The target was a bacterial NifU-like protein involved in Fe-S cluster formation.

Target sequence: MTNNTPSENSPRPPEDDPLFGRMNDPTAAAVIKGGCGDEMEFYLYIQNDRIVDIRYYTEGCDNTRASAQAVARRAKGLAITDALAISAGDIIRSGECDPAAGRHCAILAVTTFYRAVADYLLMP

Starting minibinder sequence: MRKISREEARELARFFARTARELLRFFGPDDEDVRFFLSVFSEIMERIDEENGNGDEALEAFLAA

Predicted complex (target, then binder):
Amino acid sequence: MTNNTPSENSPRPPEDDPLFGRMNDPTAAAVIKGGCGDEMEFYLYIQNDRIVDIRYYTEGCDNTRASAQAVARRAKGLAITDALAISAGDIIRSGECDPAAGRHCAILAVTTFYRAVADYLLMP
Amino acid sequence: MRKISREEARELARFFARTARELLRFFGPDDEDVRFFLSVFSEIMERIDEENGNGDEALEAFLAA
Repeated sequence: MTNNTPSENSPRPPEDDPLFGRMNDPTAAAVIKGGCGDEMEFYLYIQNDRIVDIRYYTEGCDNTRASAQAVARRAKGLAITDALAISAGDIIRSGECDPAAGRHCAILAVTTFYRAVADYLLMP
Repeated sequence: MRKISREEARELARFFARTARELLRFFGPDDEDVRFFLSVFSEIMERIDEENGNGDEALEAFLAA
């Protein structure tokens, strides 16, 4: 079986996802540890209230990585107010994570993202 | 220095409320992850109230949604 098989399957770990990783000098960031021990990190680069770039990092399970990726891909390029419309329900319904086993992962990802946005809006 | 406006606080609360209602509909009020989501929202509302007193407006938007 060749390595570069298309990633149609269940959420694949995003080894080569350009949005995976941490960001130096982000405009805003948040880190939250979920109940299962997974830690979720979001890093935002915001200009003129628009998310110009976004990164996520987690050492969590495949569902956690897929959920973070789904949030990041939706948020990149959006104005803050449009990006806040991203909901955990949307992630779950999309099939990007397991709709049963990945529910808490989707919630963790959206919660962490919302917190990063809130921290930006509340910066002194 | 950036301060969240009253309108921005209401909008943040509205989107939190939308997600919360979806989660409550799907999982119920006793779900541990739903409670966690709401606790983060409460923390953010406290920070808004501390900075400029817009927490009441955000809470009103949350309850109205």

Every structure and ranking described here came from computational prediction, not from an assay.

## Design 1: positions 8, 22 and 23

Glu8Leu + Glu22Asp + Leu23Met ranked worse than the starting binder, which remained the current lead. Originally, Glu8 lay near the like-charged target Asp49, Glu22 engaged target Ser87 and Arg93 while sitting close to Asp90, and Leu23 rested on target Ile107. The variant could not be placed reliably, so no single substitution could be blamed.

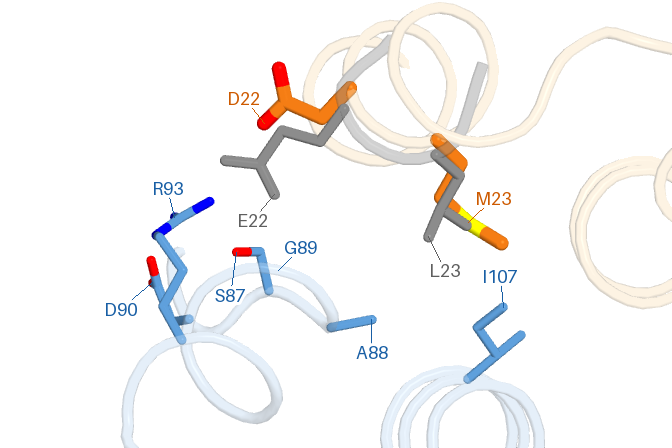
Glu22Asp and Leu23Met overlaid on the earlier pose near target Ser87, Arg93 and Ile107, with old side chains gray, new ones orange and target residues blue. The close-ups each come from a single predicted structure, whose polar contacts are dashed; a bond that most other predictions lack is treated as absent in the text.

## Design 2: position 27

Phe27Tyr, at the end of the binder's first helix, outperformed the start in silico and became the current lead. Phenylalanine had lain against target Ile92 and Arg103; tyrosine retained only Arg103. Binder Glu22 lost both its hydrogen bond to target Ser87 and its unfavorable proximity to Asp90. A more polar ring may have suited the neighboring arginine, but the contacts offered no clear explanation.

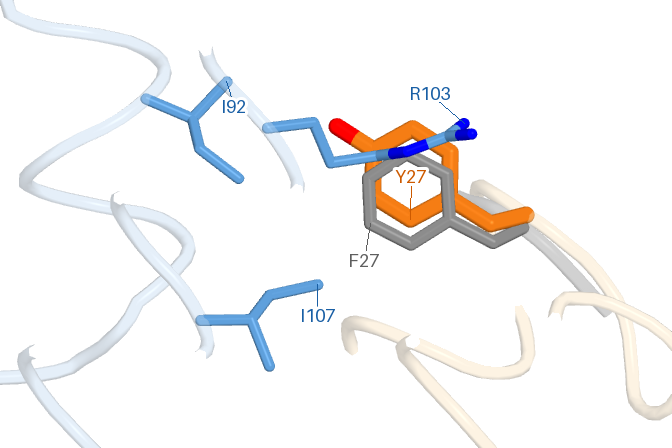
Phe27Tyr with target Ile92, Arg103 and Ile107.

## Design 3: position 18

Arg18Ala left the ranking essentially unchanged and was not retained. In the current lead, this first-helix arginine only grazed target Ala85 and Asp90, and alanine made no consistent contact. The long, charged side chain apparently contributed little.

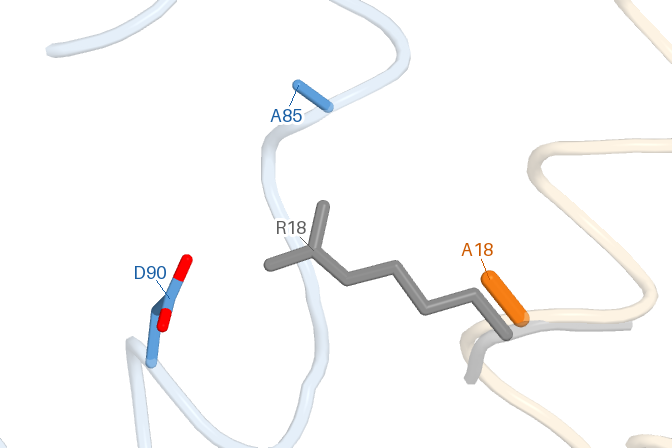
Arg18Ala with target Ala85 and Asp90.

## Design 4: position 33

Asp33Ala ranked far worse than the current lead. The aspartate, early in the second helix, had formed a salt bridge with target Arg103, hydrogen-bonded to His104, and nestled against His104 and Ile107. Alanine could supply neither polar interaction, and the model no longer settled on a binding position. Asp33 therefore appeared to be an anchor, and it stayed.

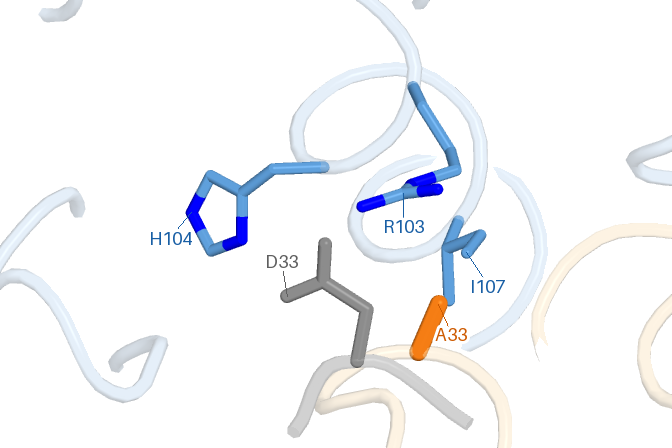
Asp33Ala overlaid on the earlier pose, with target Arg103, His104 and Ile107.

## Design 5: positions 11, 23 and 31

Glu11Asp + Leu23Phe + Asp31Gly underperformed severely in silico and was discarded. Glu11 had touched target Thr81, Leu23 had met Ile107, and Asp31, in the loop between the binder's helices, had paired with Arg103. The variant's placement was uncertain. Crowding by phenylalanine and loss of the salt bridge were both plausible causes.

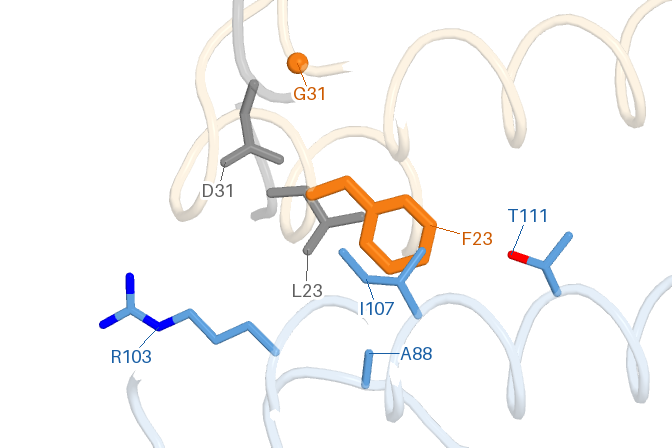
Leu23Phe and Asp31Gly with target Ala88, Arg103, Ile107 and Thr111.

## Design 6: position 31

On its own, Asp31Gly ranked worse, so the aspartate was kept. Glycine gave up the salt bridge to target Arg103 and probably loosened the loop; a restored hydrogen bond from binder Glu22 to target Ser87 did not compensate. The drop was smaller than in design 5, suggesting that the changes at positions 11 or 23 had added to that loss.

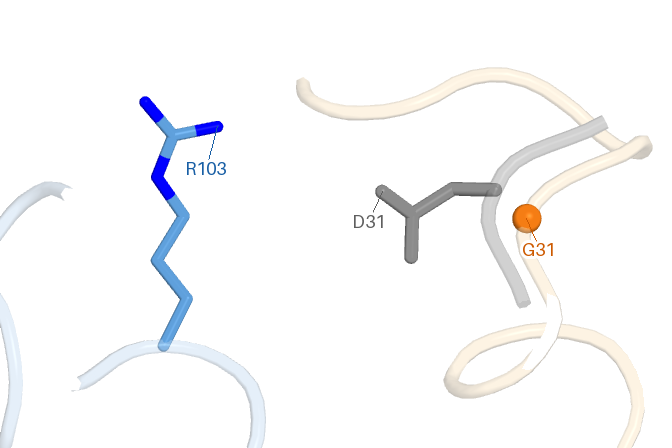
Asp31Gly with target Arg103.

## Design 7: positions 15, 36 and 37

Phe15Ile + Phe36His + Phe37Ile underperformed the current lead in silico and was set aside. Phe15 had covered target Leu84 and Ala85. On the second helix, Phe36 had contacted target Ile32, Leu108 and Thr111, while Phe37 had reached Thr111 and Tyr114. No dependable pose emerged. Polar histidine may have suited the largely hydrophobic patch under position 36 poorly, but that substitution was not isolated.

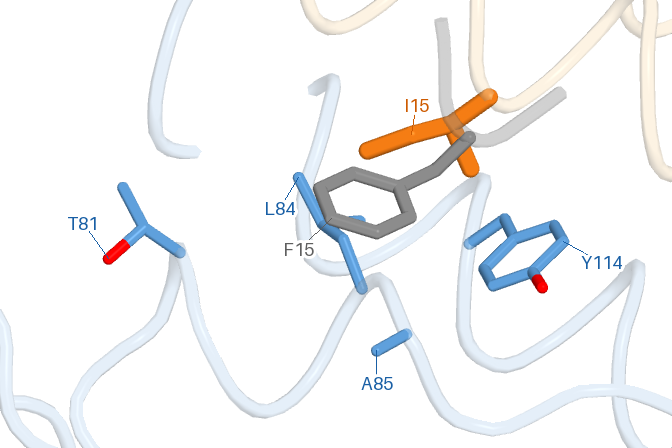
Phe15Ile with target Thr81, Leu84, Ala85 and Tyr114.

## Design 8: positions 16, 19 and 26

Phe16Met + Thr19Asn + Phe26Met ranked better, and all three first-helix substitutions entered the current lead. Met16 preserved the contact with target Tyr114, and Met26 reached target Ile92, whereas Phe26 had made no stable contact. Asn19 kept threonine's hydrogen bond to Tyr114, added others to the backbone of target Ile86 and Ala88, and lay against Ser87.

An amide can both donate and accept hydrogen bonds, making it a natural partner for exposed backbone, although the credit could not be divided among the substitutions. Elsewhere, binder Leu12 shifted from target Leu84 to Tyr114, and binder Arg47 lost its salt bridge to target Asp119.

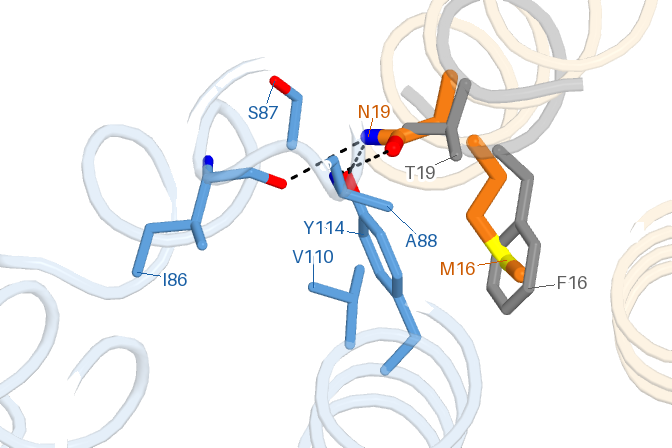
Thr19Asn and Phe16Met with target Ile86, Ser87, Ala88, Val110 and Tyr114.

## Design 9: positions 15, 48 and 51

Phe15Gly + Ile48Val + Glu51Gln outperformed the current lead in silico and replaced it. Gly15 surrendered the ring's packing on target Leu84 and Ala85, only brushing Leu84 and Tyr114. In the second helix, Val48 maintained contact with target Leu122. Gln51 lay against Leu122 and hydrogen-bonded to its backbone, where Glu51 had scarcely reached it.

Binder Arg47 regained target Asp119, while binder Leu12 and Phe37 lost Tyr114. Glutamine's ability to donate a hydrogen bond may have helped; the result showed only that Phe15 was dispensable in this combination.

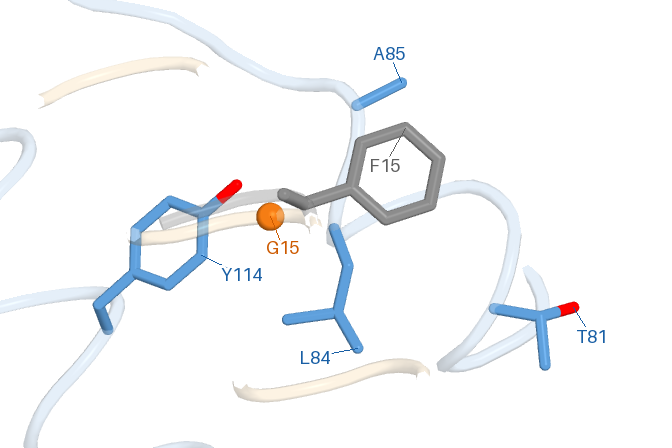
Phe15Gly with target Thr81, Leu84, Ala85 and Tyr114.

## Design 10: positions 25, 37 and 38

With Arg25Ala + Phe37Leu + Leu38Met, the design ranked about level with the current lead, which was kept. Positions 25 and 38 made no lasting target contact before or after. Leu37 held target Thr111 and added Ile107, suggesting that an aliphatic side chain could replace the ring. Binder Glu22, Leu23 and Val40 gained contacts and Phe36 lost Thr111, with no net benefit.

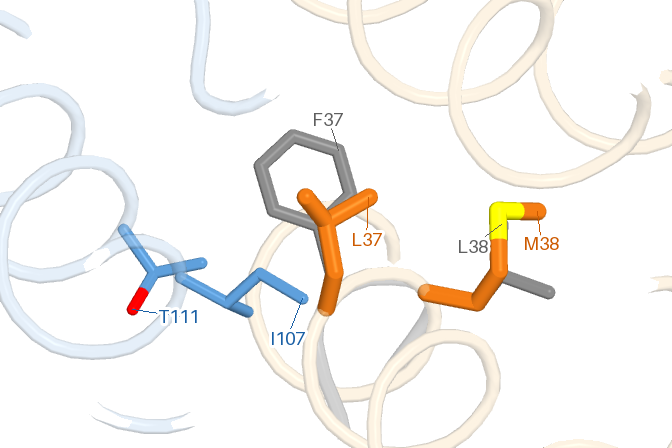
Phe37Leu and Leu38Met with target Ile107 and Thr111.

## Design 11: position 11

Glu11Asn ranked better and was carried forward as the current lead. The first-helix glutamate had rested on target Thr81, whereas asparagine only skimmed Thr81 and Leu84. Binder Met1 also lost target Pro124. The contacts did not explain the gain, although removing a charge beside uncharged target residues may have been favorable.

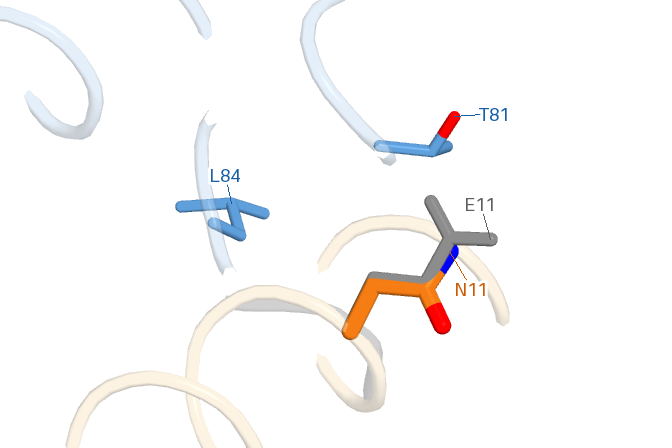
Glu11Asn with target Thr81 and Leu84.

## Design 12: position 23

Leu23Val underperformed in silico, and leucine was retained. Both side chains touched target Ile107, which binder Tyr27 now also reached. Valine is shorter and less favorable in a helix, so poorer filling or a less stable helix could have been responsible. The earlier methionine and phenylalanine variants had also ranked lower, though alongside other substitutions.

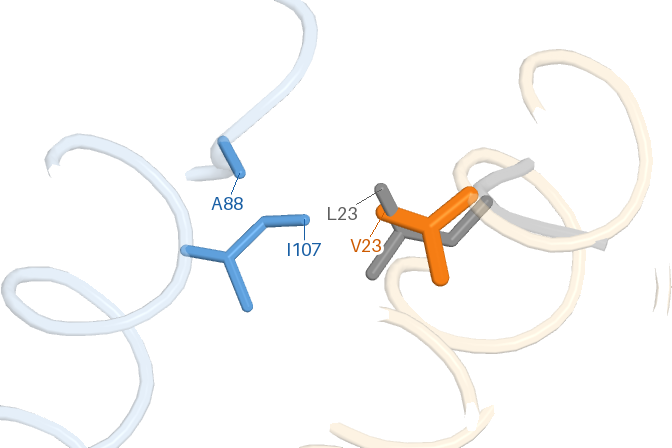
Leu23Val with target Ala88 and Ile107.

## Design 13: position 22

Glu22Asp made no appreciable difference to the ranking and was not adopted. The shorter acid kept the salt bridge to target Arg93 and avoided Asp90, while binder Asn19 lost its packing against target Ser87. This tolerance hinted that positions 8 or 23 had caused the drop in design 1, although the background had since changed.

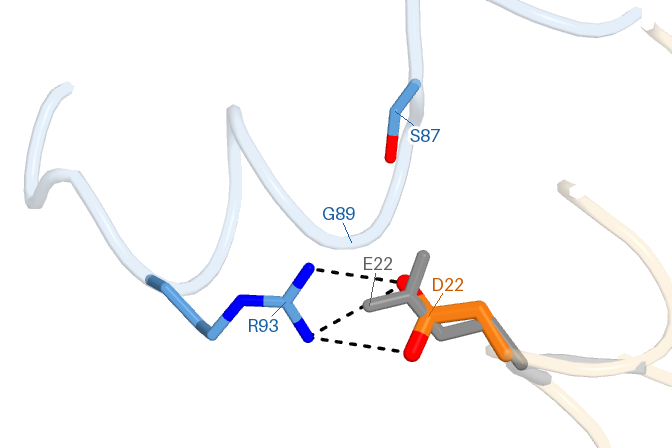
Glu22Asp with target Ser87, Gly89 and Arg93.

## Design 14: position 19

Asn19Tyr ranked far worse, leaving the current lead in place. Tyrosine spread across target Ser87, Ala88, Val110 and Tyr114 but forfeited the hydrogen bonds to Tyr114 and the backbone of Ile86 and Ala88. Binder Tyr27 shifted from target Ile92 to Ile107, and gains at binder Met1 and Glu22 did not offset the loss. The site evidently preferred a compact hydrogen-bonding group to a bulky ring.

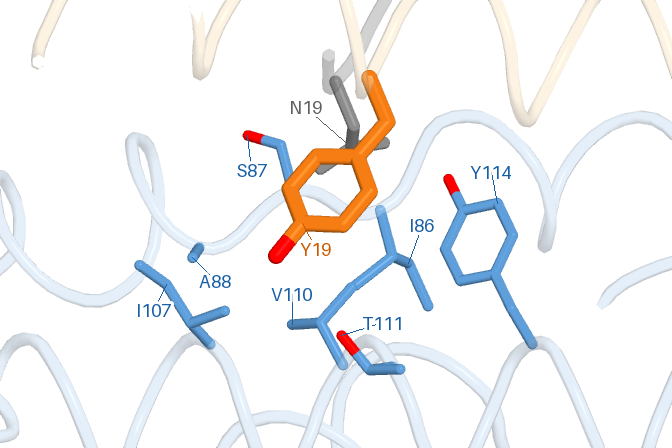
Asn19Tyr with target Ile86, Ser87, Ala88, Val110 and Tyr114.

## Design 15: position 31

Asp31Tyr performed on a par with the current lead in silico, so aspartate stayed. Tyrosine replaced the salt bridge to target Arg103 with a hydrogen bond and packing. Binder Asp33 lost its own bridge to Arg103, Phe36 lost target Leu108, and Met1 regained target Pro124. Taken with the glycine result, this suggested that position 31 needed to engage Arg103 but did not need a charge.

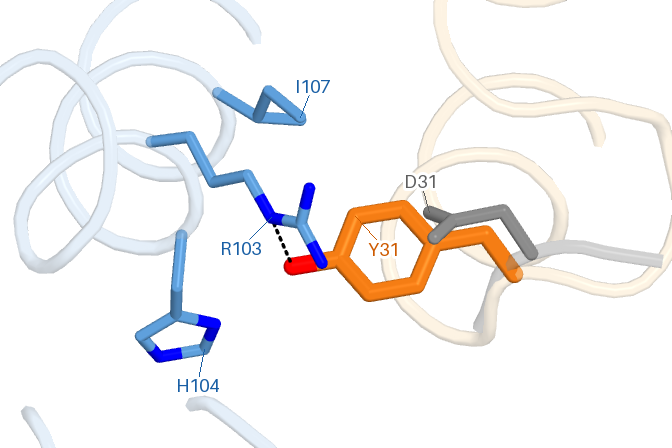
Asp31Tyr with target Arg103, His104 and Ile107.

## Design 16: positions 27, 37 and 48

Tyr27Glu + Phe37His + Val48Trp ranked far worse and was dropped. Glu27 lost target Ile92 and formed a salt bridge with Arg103, while binder Asp31 and Asp33 both lost theirs. His37 exchanged packing on target Thr111 for a hydrogen bond, and Trp48 still met Leu122. Binder Met26 and Val40 picked up target Ile92 and Arg115, respectively. Three acids may have competed for one arginine, but the other substitutions could also have contributed.

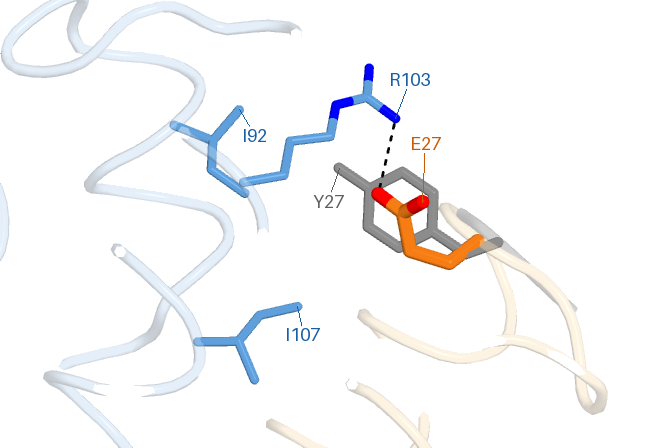
Tyr27Glu with target Ile92, Arg103 and Ile107.

## The resulting binder

Design 11 was the best overall. It carried Glu11Asn + Phe15Gly + Phe16Met + Thr19Asn + Phe26Met + Tyr at position 27 (Phe27Tyr) + Ile48Val + Glu51Gln, ranked far better than the start, and had a confidently predicted interface.

Final sequence: MRKISREEARNLARGMARNARELLRMYGPDDEDVRFFLSVFSEIMERVDEQNGNGDEALEAFLAA

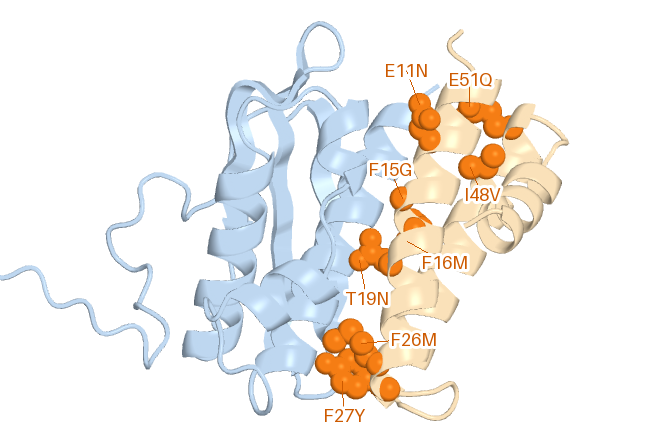
The whole final complex, with the target pale blue, the binder pale orange and side chains that differ from the start as orange spheres.

The predictions favored two well-matched polar sites. At one, binder Asp33 engaged target Arg103 and His104, supported by Tyr27 and by aspartate or tyrosine at position 31. At the other, compact Asn19 hydrogen-bonded to target Tyr114 and the backbone of Ile86 and Ala88.

Hydrophobic binder residues carried much of the remaining modelled interface: Leu23 on target Ile107, Met16 on Tyr114, Phe36 on Ile32 and Leu108, phenylalanine or leucine at position 37 on Thr111, Leu12 on Leu84, and Val48 on Leu122. At the edges, the preferred designs had neutral amides at binder positions 11 and 51 and an acid at position 22 facing target Arg93. Large side chains appeared unnecessary at binder positions 15 and 18.

The predictions argued against alanine at binder position 33, glycine at 31, valine at 23 and tyrosine at 19. Less certainly, since these changes were tested only in combination, they also disfavored a third acid beside target Arg103 and histidine at binder positions 36 or 37.